A binder for SsrA-binding protein from Pseudomonadota faces a chemically mixed surface. Lysines and an arginine lie among acidic groups, aromatic rings and exposed backbone, so covering the hydrophobic patches also means accommodating the charges beside them.

Target sequence, possibly a single domain: MNITENRKAYHNYFIEDKYEAGISLQGWEVKAIKQNRVQLQESYIIIRNSEIFIVGMHISPLHTASKITDIDPKRNRKMLLKAKEINKLIGKVDQKGYSLVPLNLHFKNNLIKVEFALGKGKKSYDKRESLKNKEWNREKERLFKFSR

Starting binder, a 92-residue helical minibinder: SRLERLRIVVRLLIRRMMKFGVIGDDEAFDLRRMMRRVMEAHHRFHHHGHHHKEEFKDAVRELGQSLRHFLFQYGEPLDERLEDLMRDLMNQ

The binder's third helix crosses the target's Tyr44, Ile46 and Arg48, its first lies against Trp136 and Leu143, and its fourth approaches Lys96. All structures and effects on binding here are computed, not measured. Each design is compared with the parent, the best design up to that point. Mutations are always in the binder, and the residues they contact are the target's.

## Design 1: positions 40 and 64

Arginines replace Glu40 and Gly64, and affinity is expected to rise sharply. Position 40 stays off the interface. Arg64, on the third helix, forms a salt bridge with Asp94 that glycine cannot offer, and the binder's Arg68 gains hydrogen bonds to the backbone of Val93 and Gln95. Position 64 is the likelier contributor, though it is not tested alone. This design becomes the parent.

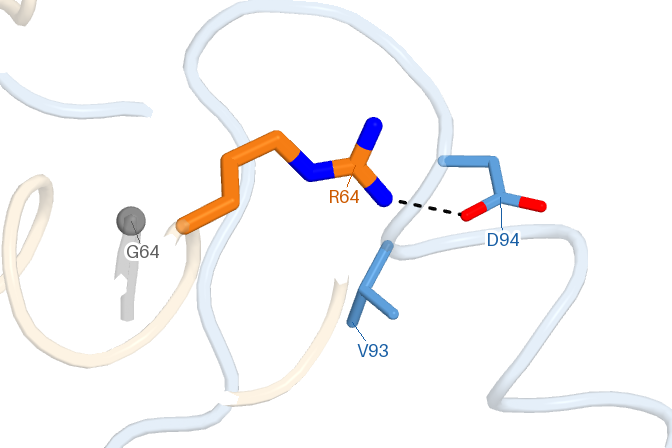
Arginine in place of Gly64 near Val93 and Asp94, with the old residue gray, the new one orange and the target blue. These views use one predicted model apiece and draw its polar contacts as dashes; the text counts only contacts that most of the models share.

## Design 2: positions 62 and 83

Lysine in place of Glu62, with tryptophan in place of Glu83, is expected to reduce affinity greatly. No reliable binding arrangement emerges. In the parent, Glu62 pairs with Arg48 and Glu83 lies against Lys96. Both mutations remove an acid beside a positive group, and lysine may add repulsion.

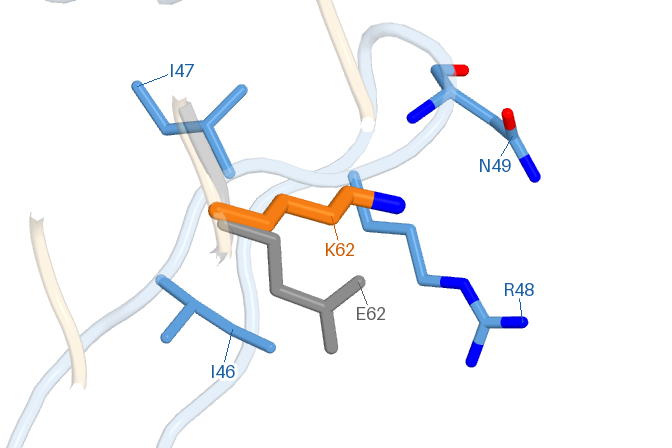
Lysine in place of Glu62, overlaid on the parent's pose near Ile46 and Arg48.

## Design 3: positions 9 and 68

Leucines replace Val9 and Arg68, with little expected change in affinity. Leu9 adds Leu143 to valine's contact with Phe144. Leu68 only grazes the target, giving up arginine's backbone hydrogen bonds to Val93, Gln95 and Tyr98. Either those bonds are dispensable or gains elsewhere offset them. The parent stays.

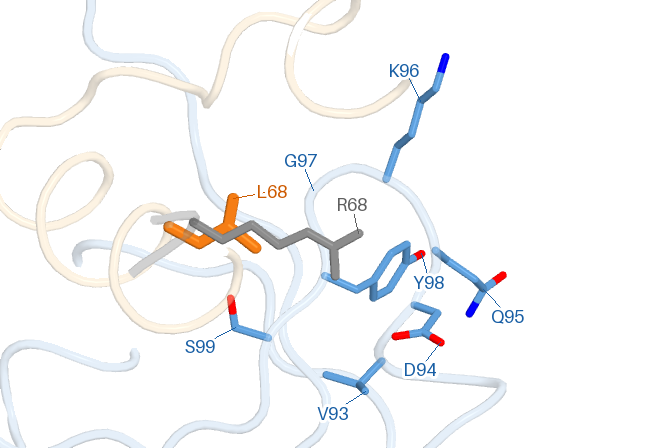
Leucine in place of Arg68, beside the stretch from Val93 to Ser99.

## Design 4: positions 70 and 83

A large drop in affinity is expected with valine in place of Phe70 and isoleucine in place of Glu83. The complex cannot be modelled with confidence. Valine may be too short to reach Tyr44 as the phenyl ring does, and isoleucine offers Lys96 no countercharge. Either could be responsible.

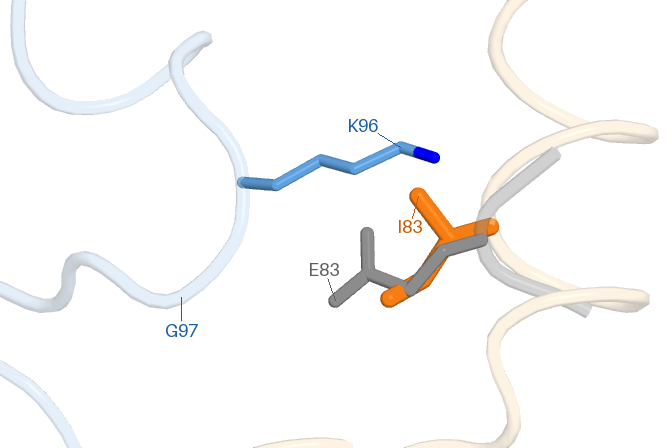
Isoleucine in place of Glu83, with Lys96 and Gly97.

## Design 5: positions 68 and 84

Lysine in place of Arg68 and glutamate in place of Asp84 are expected to reduce affinity substantially. Lys68 still bonds to the backbone of Val93 and Tyr98, but not Gln95. Glu84 loses aspartate's salt bridge to Lys96. Both charges are conserved, so side-chain geometry appears to matter.

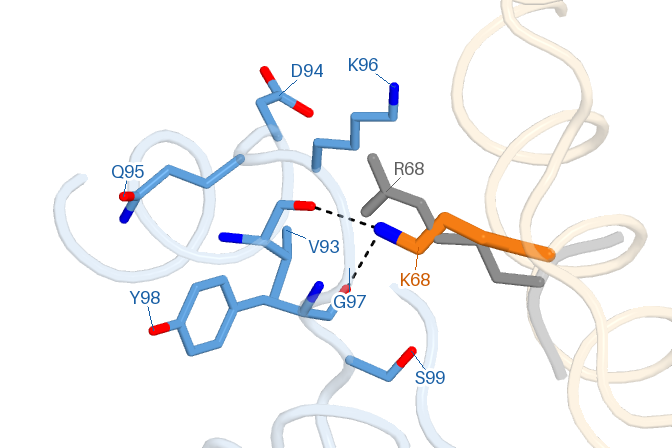
Lysine in place of Arg68, near Val93, Gln95 and Tyr98.

## Design 6: positions 61 and 83

With leucine in place of Arg61 and aspartate in place of Glu83, expected affinity falls steeply. Leu61 rests against Ile47 and Ile90 but forfeits the salt bridge to Asp94, while the shorter Asp83 hardly reaches Lys96. The added hydrophobic contact apparently cannot make up for these losses.

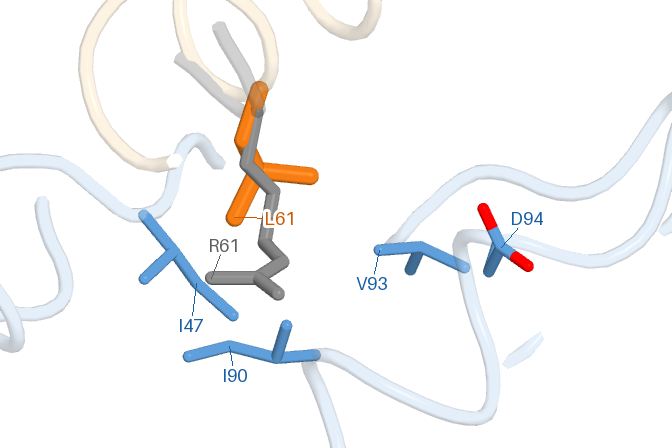
Leucine in place of Arg61, among Ile47, Ile90 and Asp94.

## Design 7: position 72

Valine in place of Phe72 is expected to enhance affinity. Valine keeps the contacts with Tyr13 and Gly121 and trades Gly97 for Asn12. The binder's Arg68 and Glu83 now engage Gly97, suggesting that the smaller side chain lets its neighbors settle in. This design is the new parent.

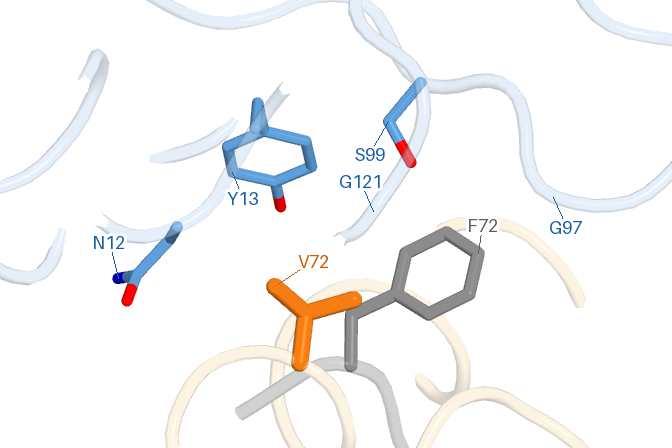
Valine in place of Phe72, with Asn12, Tyr13, Gly97 and Gly121.

## Design 8: positions 66 and 72

Tryptophan replaces Ser66 and lysine replaces Val72, a pair expected to reduce affinity severely. The binder finds no dependable placement. An indole may crowd Tyr44, to which serine hydrogen-bonds, and a long charged chain may fit poorly in valine's niche beside Tyr13.

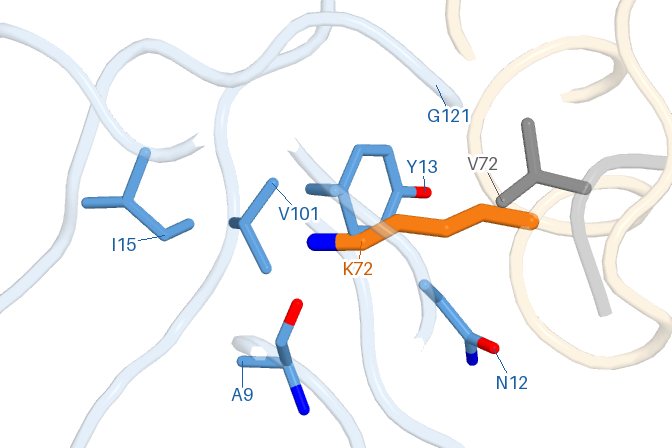
Lysine in place of Val72, overlaid on the parent's pose near Asn12, Tyr13 and Gly121.

## Design 9: positions 8 and 12

Lysine in place of Ile8 and isoleucine in place of Leu12 should leave predicted affinity about level. On the first helix, Lys8 loses isoleucine's contact with Leu143, while Ile12 retains Trp136 and Leu143 and adds Glu139. The patch remains covered, which may explain the tolerance. Neither mutation is kept.

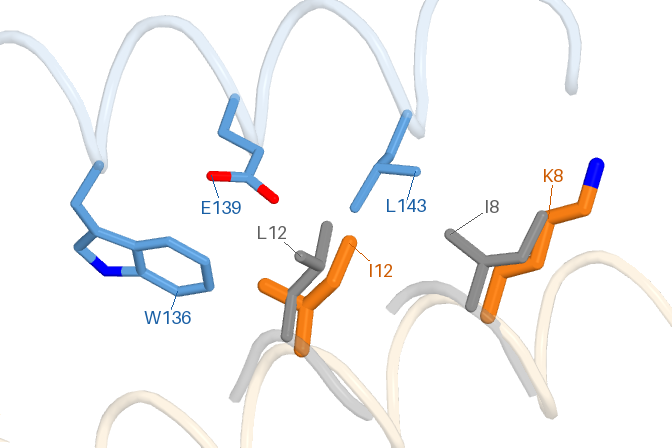
Lysine in place of Ile8 and isoleucine in place of Leu12, near Trp136, Glu139 and Leu143.

## Design 10: positions 75 and 76

Alanine in place of Gly75, with valine in place of Glu76, is expected to reduce affinity markedly. In this loop, glycine's backbone hydrogen bond to Ser124 disappears, and Val76 meets Asn133 where glutamate brushed Trp136 and Lys140. The loop may need glycine's conformational freedom, although the lost charge could also matter.

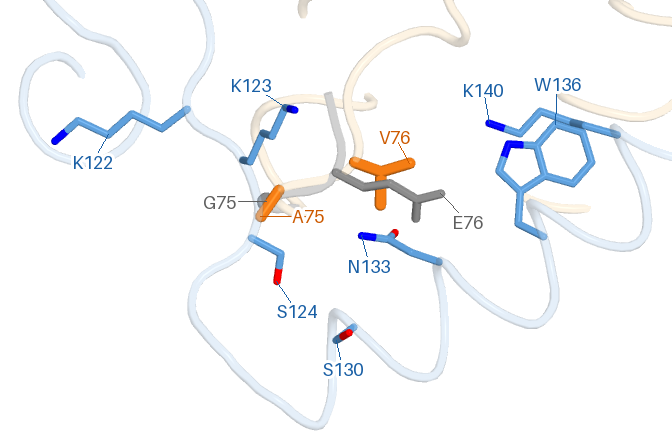
Alanine in place of Gly75 and valine in place of Glu76, near Ser124, Asn133 and Lys140.

## Design 11: positions 70 and 79

Affinity is expected to decline with valine in place of Phe70 and tryptophan in place of Asp79. Phe70 only skims Tyr44 in this parent, whereas Asp79 forms a salt bridge with Lys140. Neither replacement keeps a lasting contact, and the binder shifts. The broken ion pair is a plausible cause.

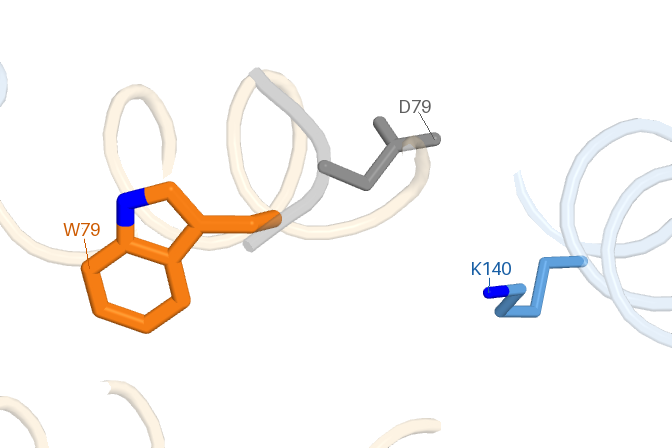
Tryptophan in place of Asp79, with Lys140.

## Design 12: positions 2 and 72

Alanines replace Arg2 and Val72, and no real change in affinity is expected. Position 2 is off the interface either way. Ala72 lets go of Asn12 and Gly121 but still touches Tyr13, so a methyl group seems sufficient here. The parent is retained.

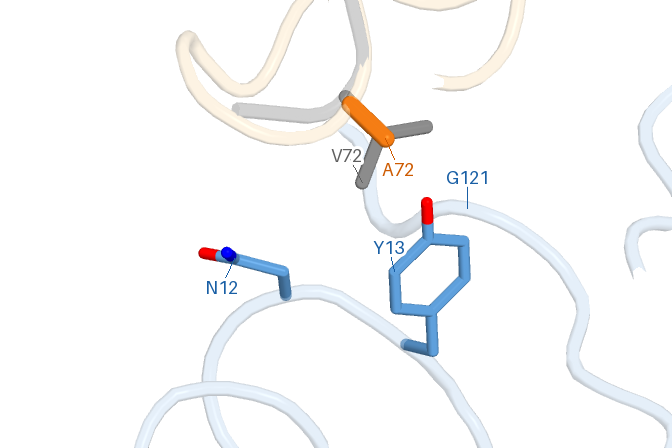
Alanine in place of Val72, near Asn12, Tyr13 and Gly121.

## Design 13: positions 5 and 72

Glutamate in place of Arg5, with alanine in place of Val72, is expected to leave affinity much as it is. Ala72 again touches Tyr13. Glu5 abandons arginine's backbone hydrogen bonds to Leu143 and Phe146 and its contacts with Phe144 and Ser147, which therefore seem to contribute little. The parent stands.

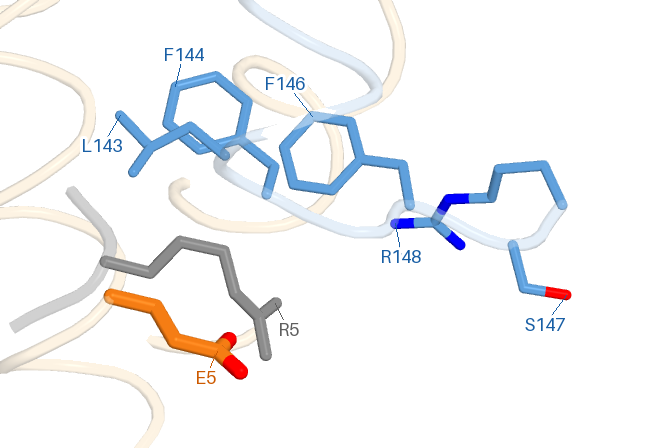
Glutamate in place of Arg5, near Leu143, Phe144, Phe146 and Ser147.

## Design 14: positions 68 and 84

Lysine in place of Arg68 and glutamate in place of Asp84, now on the Val72 parent, are expected to reduce affinity heavily. Lys68 keeps its bond to Tyr98 but loses Val93 and Gln95, and Glu84 again misses Lys96. Since leucine was tolerated at 68, suspicion leans toward position 84, without proof.

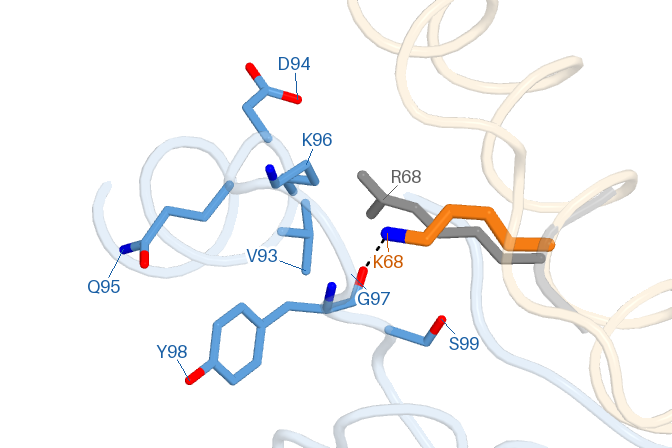
Lysine in place of Arg68, near Gly97 and Tyr98.

## Design 15: positions 37 and 68

Expected affinity holds roughly steady with methionine in place of Arg37 and asparagine in place of Arg68. Met37, on the second helix, no longer touches Arg48. Asn68 bonds to Ser99, while the binder's Arg64 takes over the backbone of Gln95 and Tyr98, perhaps compensating. The parent is unchanged.

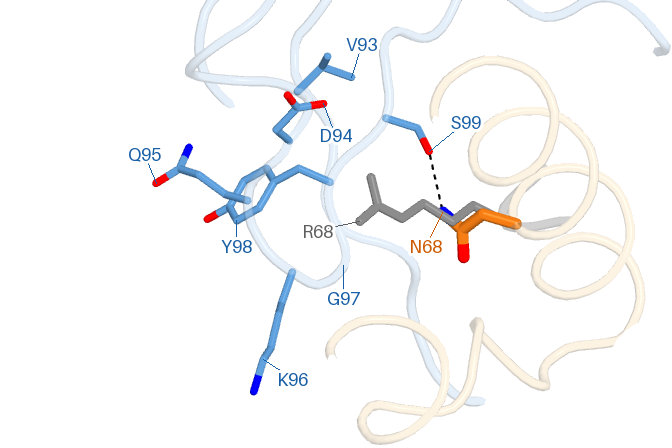
Asparagine in place of Arg68, beside the stretch from Val93 to Ser99.

## Design 16: positions 72 and 77

Methionine in place of Val72 and phenylalanine in place of Pro77 are expected to reduce affinity. Met72 keeps valine's partners, and Phe77 adds Gly121 and Lys122 to proline's Lys123, but the binder's Arg68 no longer nestles against Gly97 and Tyr98. Crowding or a less rigid loop may outweigh the added contact.

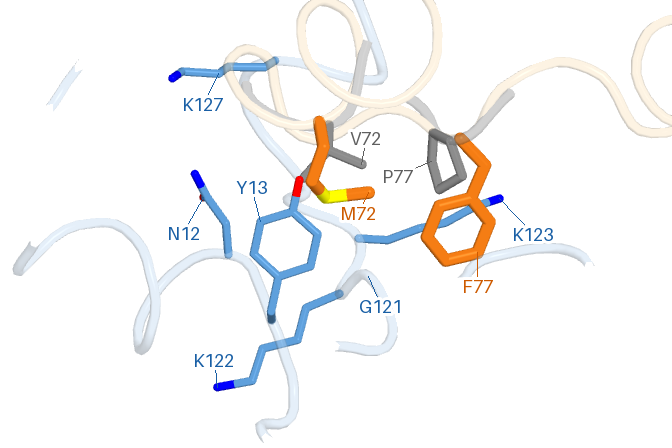
Methionine in place of Val72 and phenylalanine in place of Pro77, near Tyr13, Gly121, Lys122 and Lys123.

## Design 17: positions 37 and 66

Glutamate in place of Arg37, with valine in place of Ser66, is expected to enhance affinity. Glu37 makes no persistent contact but removes a positive charge beside Arg48, which the binder's Asp58 now touches. Val66 exchanges serine's hydrogen bond for a purely nonpolar contact with Tyr44. Either change could help, and both are kept.

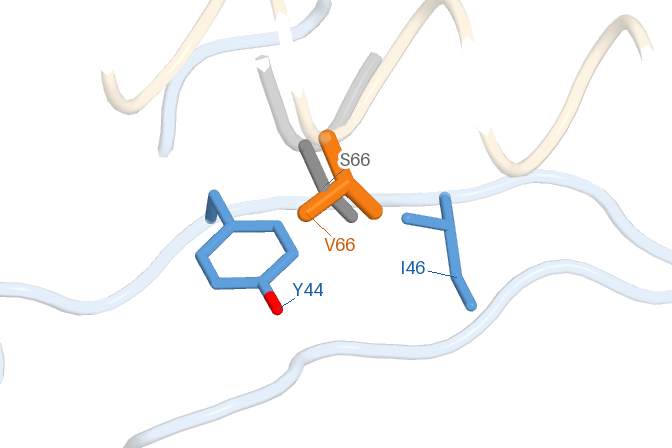
Valine in place of Ser66, with Tyr44 and Ile46.

## The resulting binder

Design 17 is the best overall, carrying Glu37, Arg40, Arg64, Val66 and Val72. Its interface is confidently modelled, and its predicted affinity is far above that of the starting binder.

Final sequence: SRLERLRIVVRLLIRRMMKFGVIGDDEAFDLRRMMREVMRAHHRFHHHGHHHKEEFKDAVRELRQVLRHFLVQYGEPLDERLEDLMRDLMNQ

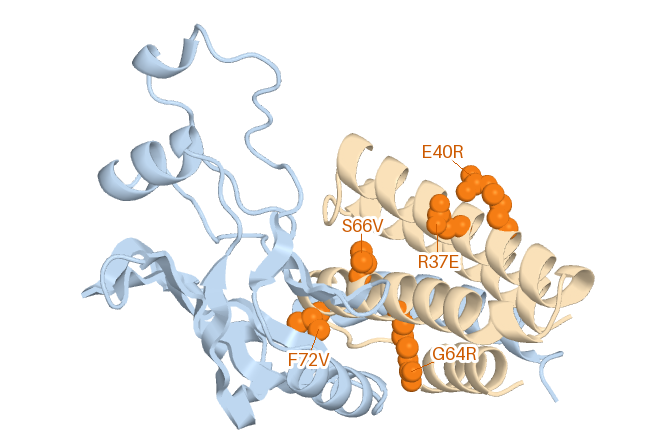
The final complex, with the target pale blue, the binder pale orange and side chains that differ from the start as orange spheres.

## What the target wants

The predictions favor a third helix that matches the charges along its path: arginines at binder positions 61 and 64 toward the target's Asp94, and glutamate at 62 toward Arg48, preferably without a positive charge at 37. Compact nonpolar side chains suit 66, against Tyr44, and 72, against Tyr13. Only the gain from Val72 is isolated, so the other assignments are inferences from paired mutations.

Beyond that helix, the predictions favor keeping Gly75 for the backbone bond to Ser124, Asp79 for Lys140, and Glu83 and Asp84 for Lys96. The first helix covers Trp136 and Leu143 with hydrophobic side chains and tolerates some variation, as does position 68. The changes to avoid are removing or resizing the acids that face target lysines, reversing the charge at 62, and adding bulk at 66, 72 or 77.